Engineer: The target is an RNA-binding S4 domain-containing protein from Acetobacteraceae: MTLFPLSSALCRLGLAGSPQEAQALIRLELVRIDGDRATASASVGYGVTISLRNGPSAVVSRQAMGVR

The starting antibody Fv, numbered sequentially along each chain, is: VH: EVQLVESGGGVVQPGGSLRLSCAASGFTFSNSFMHWVRQAPGKGLEWVSVILPRIDVAYYADSVKGRFSISRDDSKNSLYLQMNSLRTEDTALYYCAKFELTGPDDDDPSPGYNNVWGQGTTVTVSS VL: QSVLTQPPSASGTPGQRVTISCSGSSSNTGSYGINWYQQLPGTAPKLLIYSNSKRPSGVPDRFSGSKSGTSASLAISGLQSEDEADYYCAATDDYLRQVFGGGTKLTVL

Here is the predicted structure of the unmutated complex.
């Protein structure tokens, strides 16, 4: 089972430009995992949807994460 | 080669409105946290507002909440500040600024880490 | 309260070392560390120090920063007449707001 730290997933999916930005988005409660509020320690696997409040979303997939 | 150029300042009466613009170049504007900071004549720096990249979220200083509105147009590399219900205490030099988020525990930032300021545009609110 | 406290003035003679203090609280000296800006007369602020002690490219190594607890310090060694300016400490709070110190006017005697 492959798990990604939430801040890493945000960056790899293009929802954040840096780990510092990703942490800020989480702290401000702007990140959802399958519609639920997220914590800074969260990890995500394939098949979940990460979304920004009033913003873009992406599904954690092998293709979206750039896994070959 | 990072450059921020403000415009739109002027003289207005109390209760008036003014729209400031900031033209950005030399960096990826759409990825950047963009700020307005002001400085009253002979005074210190006062943060006004920030707008986040990629999301329609902004934060304001308490002194301007409900009167000022920050916005961005990523296709034009431009930042804006709509100022309504202006007061004499809003008189200041208004800077457009790009601030990076970096903490002391982070990996070394990229060579392009910069906090960059424009030269400012003057707003005078007087009768 | 989001307040950073700096002395209003500082002075030194050429060649000396000068320090400028910046006192905050745990709520405003947070995860992003302390930045320092130099503002020469009639110009925009320029970044001197970020993340408490890191120096951007092009800033001489005679400028240094440190932080202990909620107190930060900017040190200028080998003081030069062109260092006469206003100096501001700044922090980013957890809501991405910038918190500035009141500024310190440095005079080079």
């Amino acid at each position: 089972m492959t798990l990604f730290p939430l801040s890493s997933a945000l960056c790899r999916l293009g929802l954040a430009g840096s780990p510092q930005e990703a942490q800020a988005l989480i702290r401000l409660e702007l990140v959802r995992i399958d519609g639920d509020r997220a914590t800074a320690s969260a990890s995500v696997g394939y098949g979940v949807t990460i979304s920004l409040r009033n913003g873009p979303s992406a599904v954690v997939s092998r293709q979206a994460m750039g896994v070959r | 080669e990072v450059q921020l150029v403000e415009s739109g300042g002027g003289v207005v009466q109390p209760g008036g409105s003014l729209r400031l613009s900031c033209a950005a170049s030399g960096f990826t504007f759409s990825n950047s946290f963009m700020h307005w900071v002001r400085q009253a004549p002979g005074k210190g720096l006062e943060w006004v507002s920030v707008i986040l990249p990629r999301i329609d979220v902004a934060y304001y200083a308490d002194s301007v909440k409900g009167r000022f509105s920050i916005s961005r147009d990523d296709s034009k590399n431009s930042l804006y500040l709509q100022m309504n219900s202006l007061r004499t205490e809003d008189t200041a030099l208004y800077y457009c600024a790009k601030f990076e988020l970096t903490g002391p525990d982070d990996d070394d930032p990229s060579p392009g880490y910069n906090n960059v300021w424009g030269q400012g545009t003057t707003v005078t609110v007087s009768s | 309260q989001s307040v950073l406290t700096q002395p209003p003035s500082a002075s030194g003679t050429p060649g000396q070392r000068v320090t400028i203090s910046c006192s905050g609280s745990s709520s405003n000296t947070g995860s992003y560390g302390i930045n320092w800006y130099q503002q020469l007369p009639g110009t925009a602020p320029k970044l001197l120090i970020y993340s408490n002690s890191k120096r951007p490219s092009g800033v001489p190594d005679r400028f240094s920063g440190s932080k202990s607890g909620t107190s930060a310090s900017l040190a200028i060694s080998g003081l030069q007449s062109e260092d006469e300016a206003d100096y501001y400490c700044a922090a980013t709070d957890d809501y991405l707001r910038q918190v500035f110190g009141g500024g310190t006017k440095l005079t080079v005697l």

Analyst: All structures here are predicted, and the binding outcomes are computed from them rather than measured.

Engineer: What does heavy V57T + light Y32V do?

Analyst: It is expected to reduce affinity. Heavy V57 rests against target L30, while light Y32 grazes target Q20, A24 and R27. The mutant has no reliable pose, but a hydroxyl may suit the leucine poorly, and valine lacks tyrosine's reach.

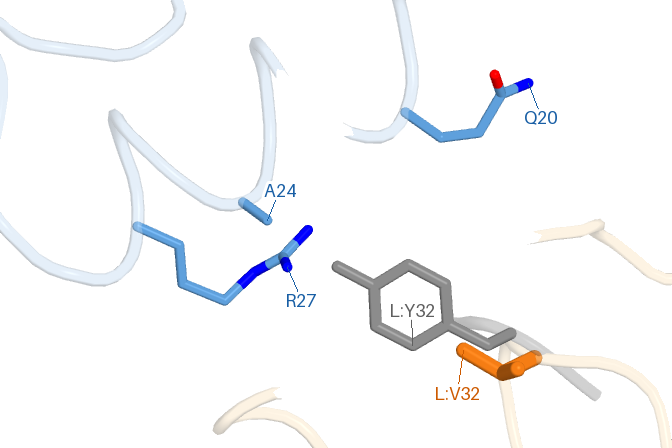
Light Y32V beside target Q20, A24 and R27, with the old side chain gray, the new orange and target residues blue. Dashes in these pictures mark polar contacts in a single prediction; a bond that most other predictions lack is treated as absent in the text.

Engineer: And heavy G103F + D106E, in CDR-H3?

Analyst: Predicted affinity is about level, so the parent sequence stays. Heavy F103 packs against target Q20 and Q23, where glycine only brushed Q20, but heavy E106 loses aspartate's hydrogen bond and packing with Q20. Gain and loss may cancel.

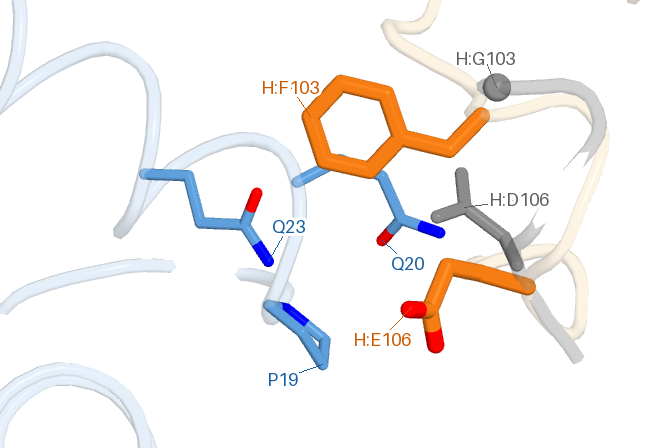
Heavy G103F + D106E near target P19, Q20 and Q23.

Engineer: How about heavy R54P + G103K with light Y32F + L96I?

Analyst: That mutant is a poorer predicted binder, with an uncertain placement. Proline cannot replace heavy R54's salt bridge to target E21, and isoleucine reshapes the light-chain side chain that meets target L28. Either could matter, as could the other edits.

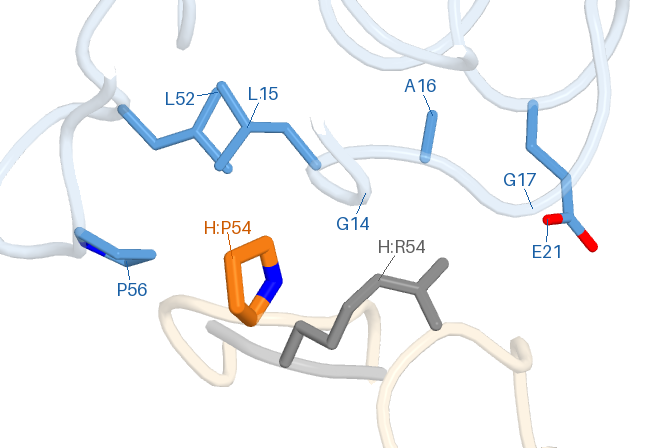
Heavy R54P with nearby target residues, including L15 and E21.

Engineer: What comes of heavy R54Q + light L96G?

Analyst: It is expected to reduce affinity sharply. Glutamine removes the charge paired with target E21, and glycine removes the side chain covering target L28. No dependable pose emerges, so the loss of two anchors is an inference.

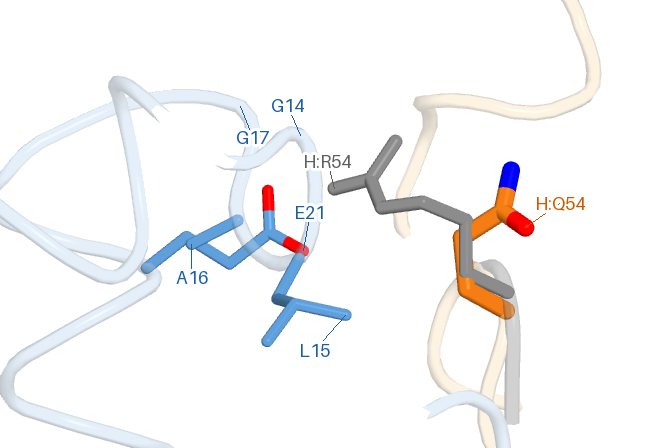
Heavy R54Q laid onto the parent's pose, near target L15, A16 and E21.

Engineer: Take heavy D56G + D106Y with light Y95F + L96F.

Analyst: This is a far poorer predicted binder. In the parent sequence, heavy D56 skims target N54, heavy D106 hydrogen-bonds to target Q20, and both light residues lean on target L28. New rings may fit badly, but the mutant's contacts are unresolved.

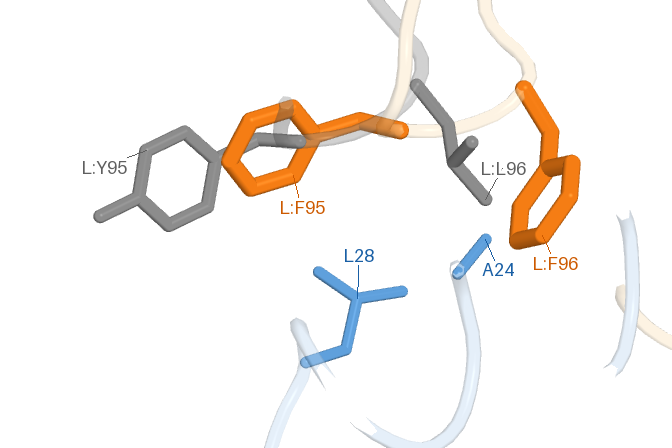
Light Y95F + L96F beside target A24 and L28.

Engineer: What about light S31R + Y32F, in CDR-L1?

Analyst: The pair is expected to reduce affinity, and leaves the pose in doubt. Light S31 has no stable contact, and light Y32 sits at the edge of target Q20, A24 and R27. Tyrosine's hydroxyl may matter, or the added positive charge may be unwelcome near R27.

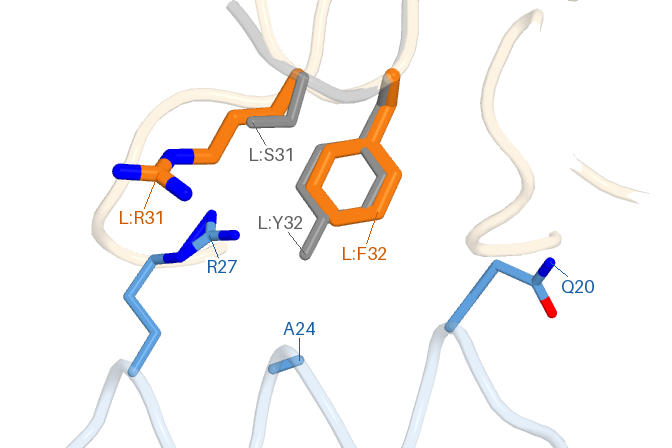
Light S31R + Y32F laid onto the parent's pose, near target Q20, A24 and R27.

Engineer: And heavy G103L + light L96F?

Analyst: It is a poorer predicted binder, without a trustworthy pose. Heavy position 103, beside target Q20, accepted a bulky phenylalanine earlier, so suspicion falls more on replacing light L96's aliphatic contact with target L28 by a ring.

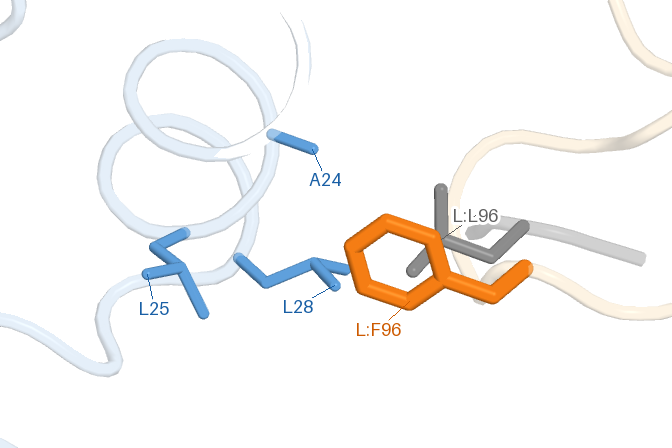
Light L96F near target A24, L25 and L28.

Engineer: How does heavy S30R + G103A fare?

Analyst: It is expected to enhance affinity and becomes the parent sequence. The contacts don't explain why. Heavy position 30 makes no lasting contact either way, alanine brushes target Q20 as glycine did, and light D94 even loses its salt bridge to target R27.

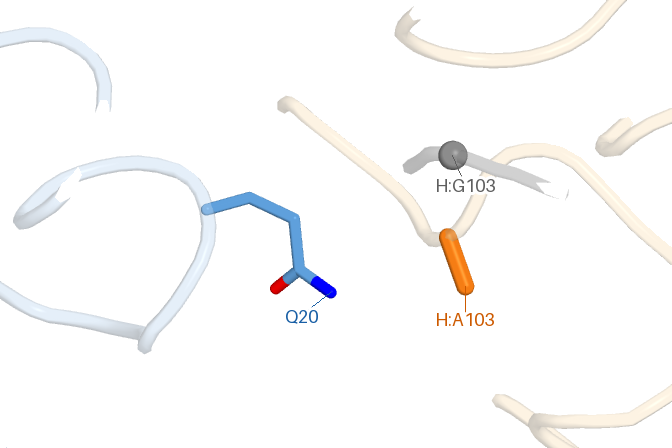
Heavy G103A beside target Q20.

Engineer: What does heavy I55V + G112S change?

Analyst: Predicted affinity hardly moves, and neither edit is kept. Heavy I55 lies against target L30, L52 and G55, whereas the shorter valine retains only L52, apparently at little cost. Heavy position 112 has no consistent contact before or after.

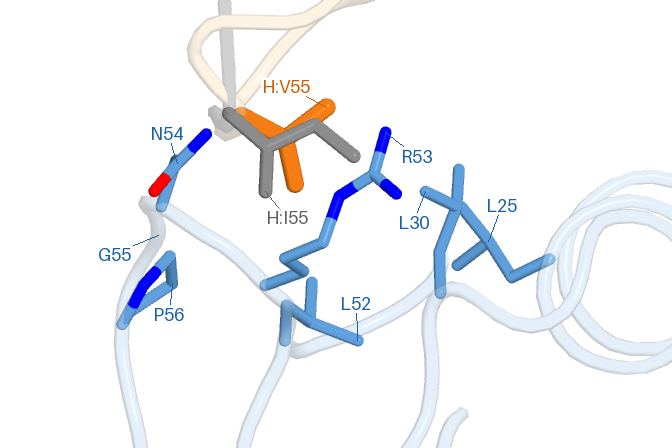
Heavy I55V among target residues including L30, L52 and G55.

Engineer: And heavy F33L + I55V?

Analyst: This mutant is a better predicted binder and takes over as the parent sequence. Heavy V55 again keeps only target L52, and heavy L33 gives up phenylalanine's packing on target E21. Since I55V brought no gain alongside G112S, F33L seems the likelier contributor, perhaps by clearing a hydrophobic ring from beside the charged glutamate.

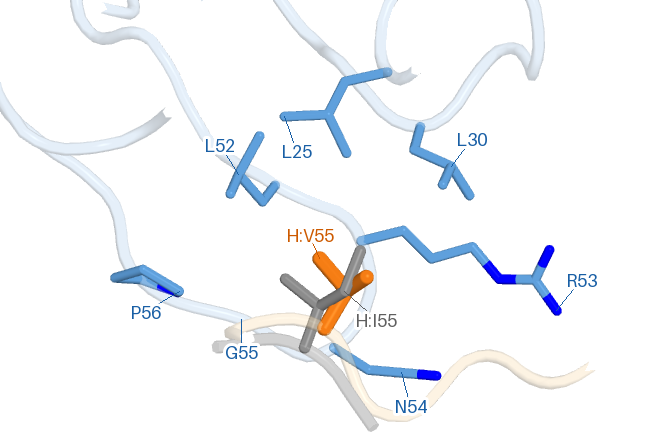
Heavy I55V facing target residues including L25, L30 and L52.

Engineer: What about heavy F29I + A58S with light S31T + Y95R?

Analyst: Together they are expected to enhance affinity, and all join the parent sequence. Light R95 packs against target L28 as tyrosine did, presumably through its aliphatic stem, while the other edited positions still lack steady contacts. Elsewhere, heavy D56 gains backbone hydrogen bonds with target N54, heavy V55 reaches target G55, and heavy R54 leaves target P56. A reseated CDR-H2 may explain the gain, but no single edit can be credited.

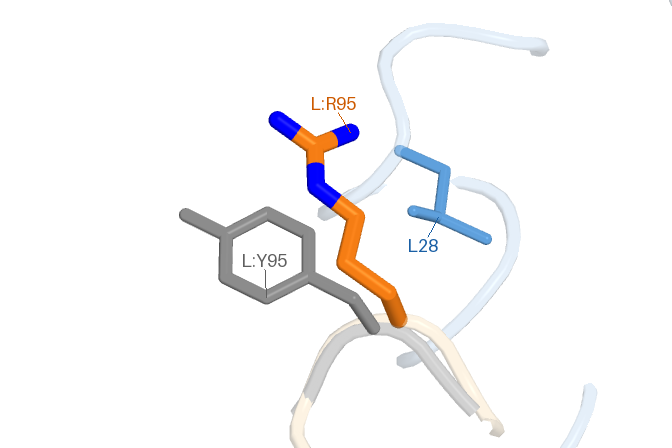
Light Y95R beside target L28.

Engineer: What happens with heavy P53I + D106T?

Analyst: The result is a much poorer predicted binder. Heavy T106 preserves the hydrogen bond to target Q20, while heavy I53 loses proline's slight touch on target E21. Heavy D56's bonds to target N54 and heavy V55's contact with target G55 disappear, despite new packing on target A16 and L25. Proline's rigidity may help shape CDR-H2.

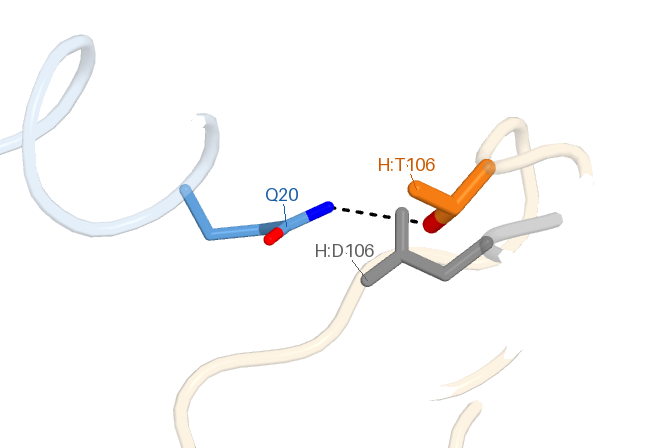
Heavy D106T beside target Q20.

Engineer: And heavy L52I + V57L?

Analyst: These edits are expected to reduce affinity. Heavy I52 packs against target L28, which leucine only grazed, and heavy L57 retains valine's contact with target L30. Yet the bonds to target N54 and packing on target G55 vanish again, suggesting that even conservative edits can displace this loop.

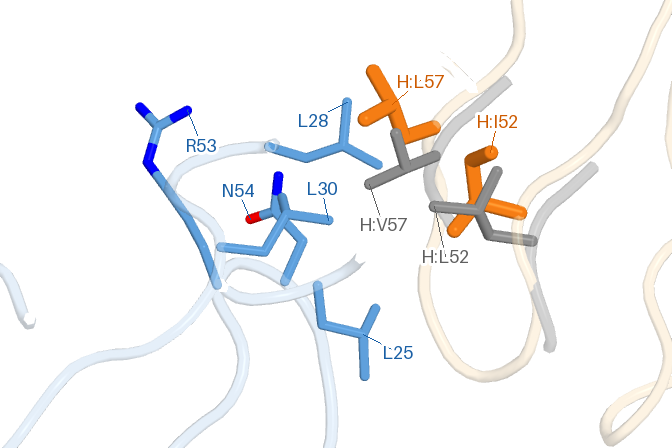
Heavy L52I + V57L near target residues including L28, L30 and N54.

Engineer: How does heavy D56A + light Y32W compare?

Analyst: It is a poorer predicted binder. Heavy A56 keeps only the backbone-to-backbone bond with target N54. In the parent sequence, light Y32 now packs against target Q20 and hydrogen-bonds to target R27; tryptophan covers Q20 and A24 but drops that bond. Light D94 also loses its packing and backbone bond with R27, and light R95 leaves target L28, possibly because the larger ring shifts the light chain.

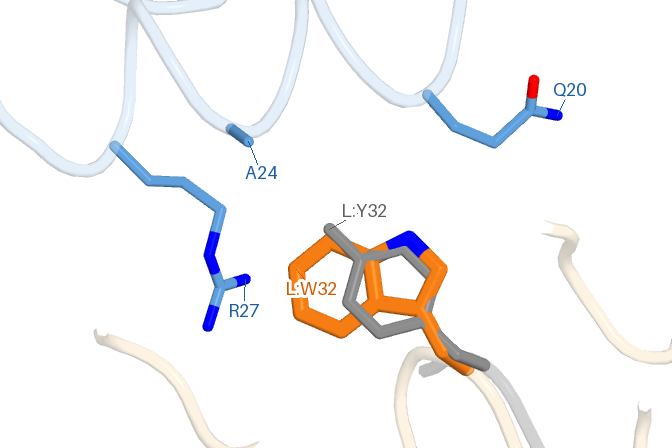
Light Y32W beside target Q20, A24 and R27.

Engineer: What about heavy L52Y + P53R?

Analyst: That is expected to reduce affinity greatly. Heavy L52 lightly touches target L28 and L30, and heavy P53 just reaches target E21. Larger residues may crowd or distort the loop, though no credible pose is available to confirm it.

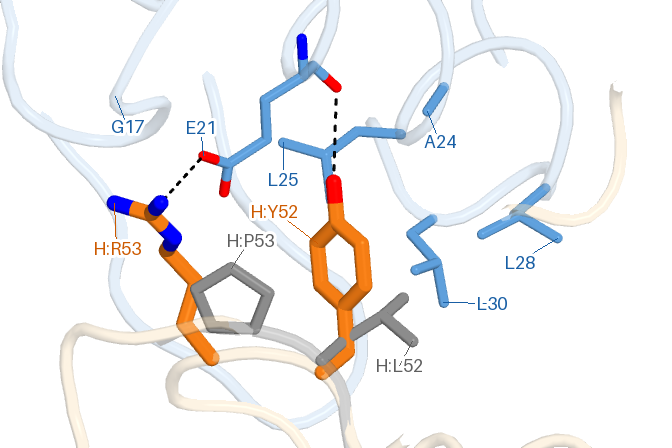
Heavy L52Y + P53R near target residues including E21, L28 and L30.

Engineer: Which design comes out best overall?

Analyst: The one carrying heavy F29I + S30R + F33L + I55V + A58S + G103A and light S31T + Y95R. It is a far better predicted binder than the start, with an interface modelled at moderate confidence: VH: EVQLVESGGGVVQPGGSLRLSCAASGFTIRNSLMHWVRQAPGKGLEWVSVILPRVDVSYYADSVKGRFSISRDDSKNSLYLQMNSLRTEDTALYYCAKFELTAPDDDDPSPGYNNVWGQGTTVTVSS VL: QSVLTQPPSASGTPGQRVTISCSGSSSNTGTYGINWYQQLPGTAPKLLIYSNSKRPSGVPDRFSGSKSGTSASLAISGLQSEDEADYYCAATDDRLRQVFGGGTKLTVL

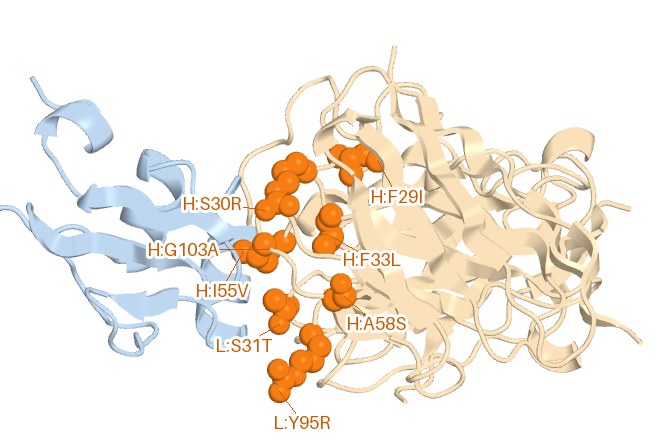
The final complex, with the target pale blue, the binder pale orange and side chains that differ from the start as orange spheres.

Engineer: So what does this target want from a binder?

Analyst: The predictions favor a hydrophobic patch bordered by polar contacts. Small aliphatic heavy V55 and V57 meet target L52 and L30, while heavy Y59, light L96 and light R95 surround target L28. Positive heavy R54 pairs with target E21, and heavy D56 makes backbone bonds with target N54. Acidic light D94 and light Y32 hold target R27, while nonpolar heavy L101 and hydrogen-bonding heavy D106 engage target Q20.

They disfavor removing heavy R54's charge, reshaping CDR-H2 at heavy positions 52, 53, 56 and 57, or replacing light Y32 or L96. Every mutant doing so is a poorer predicted binder, although each carries multiple edits, so individual blame remains an inference.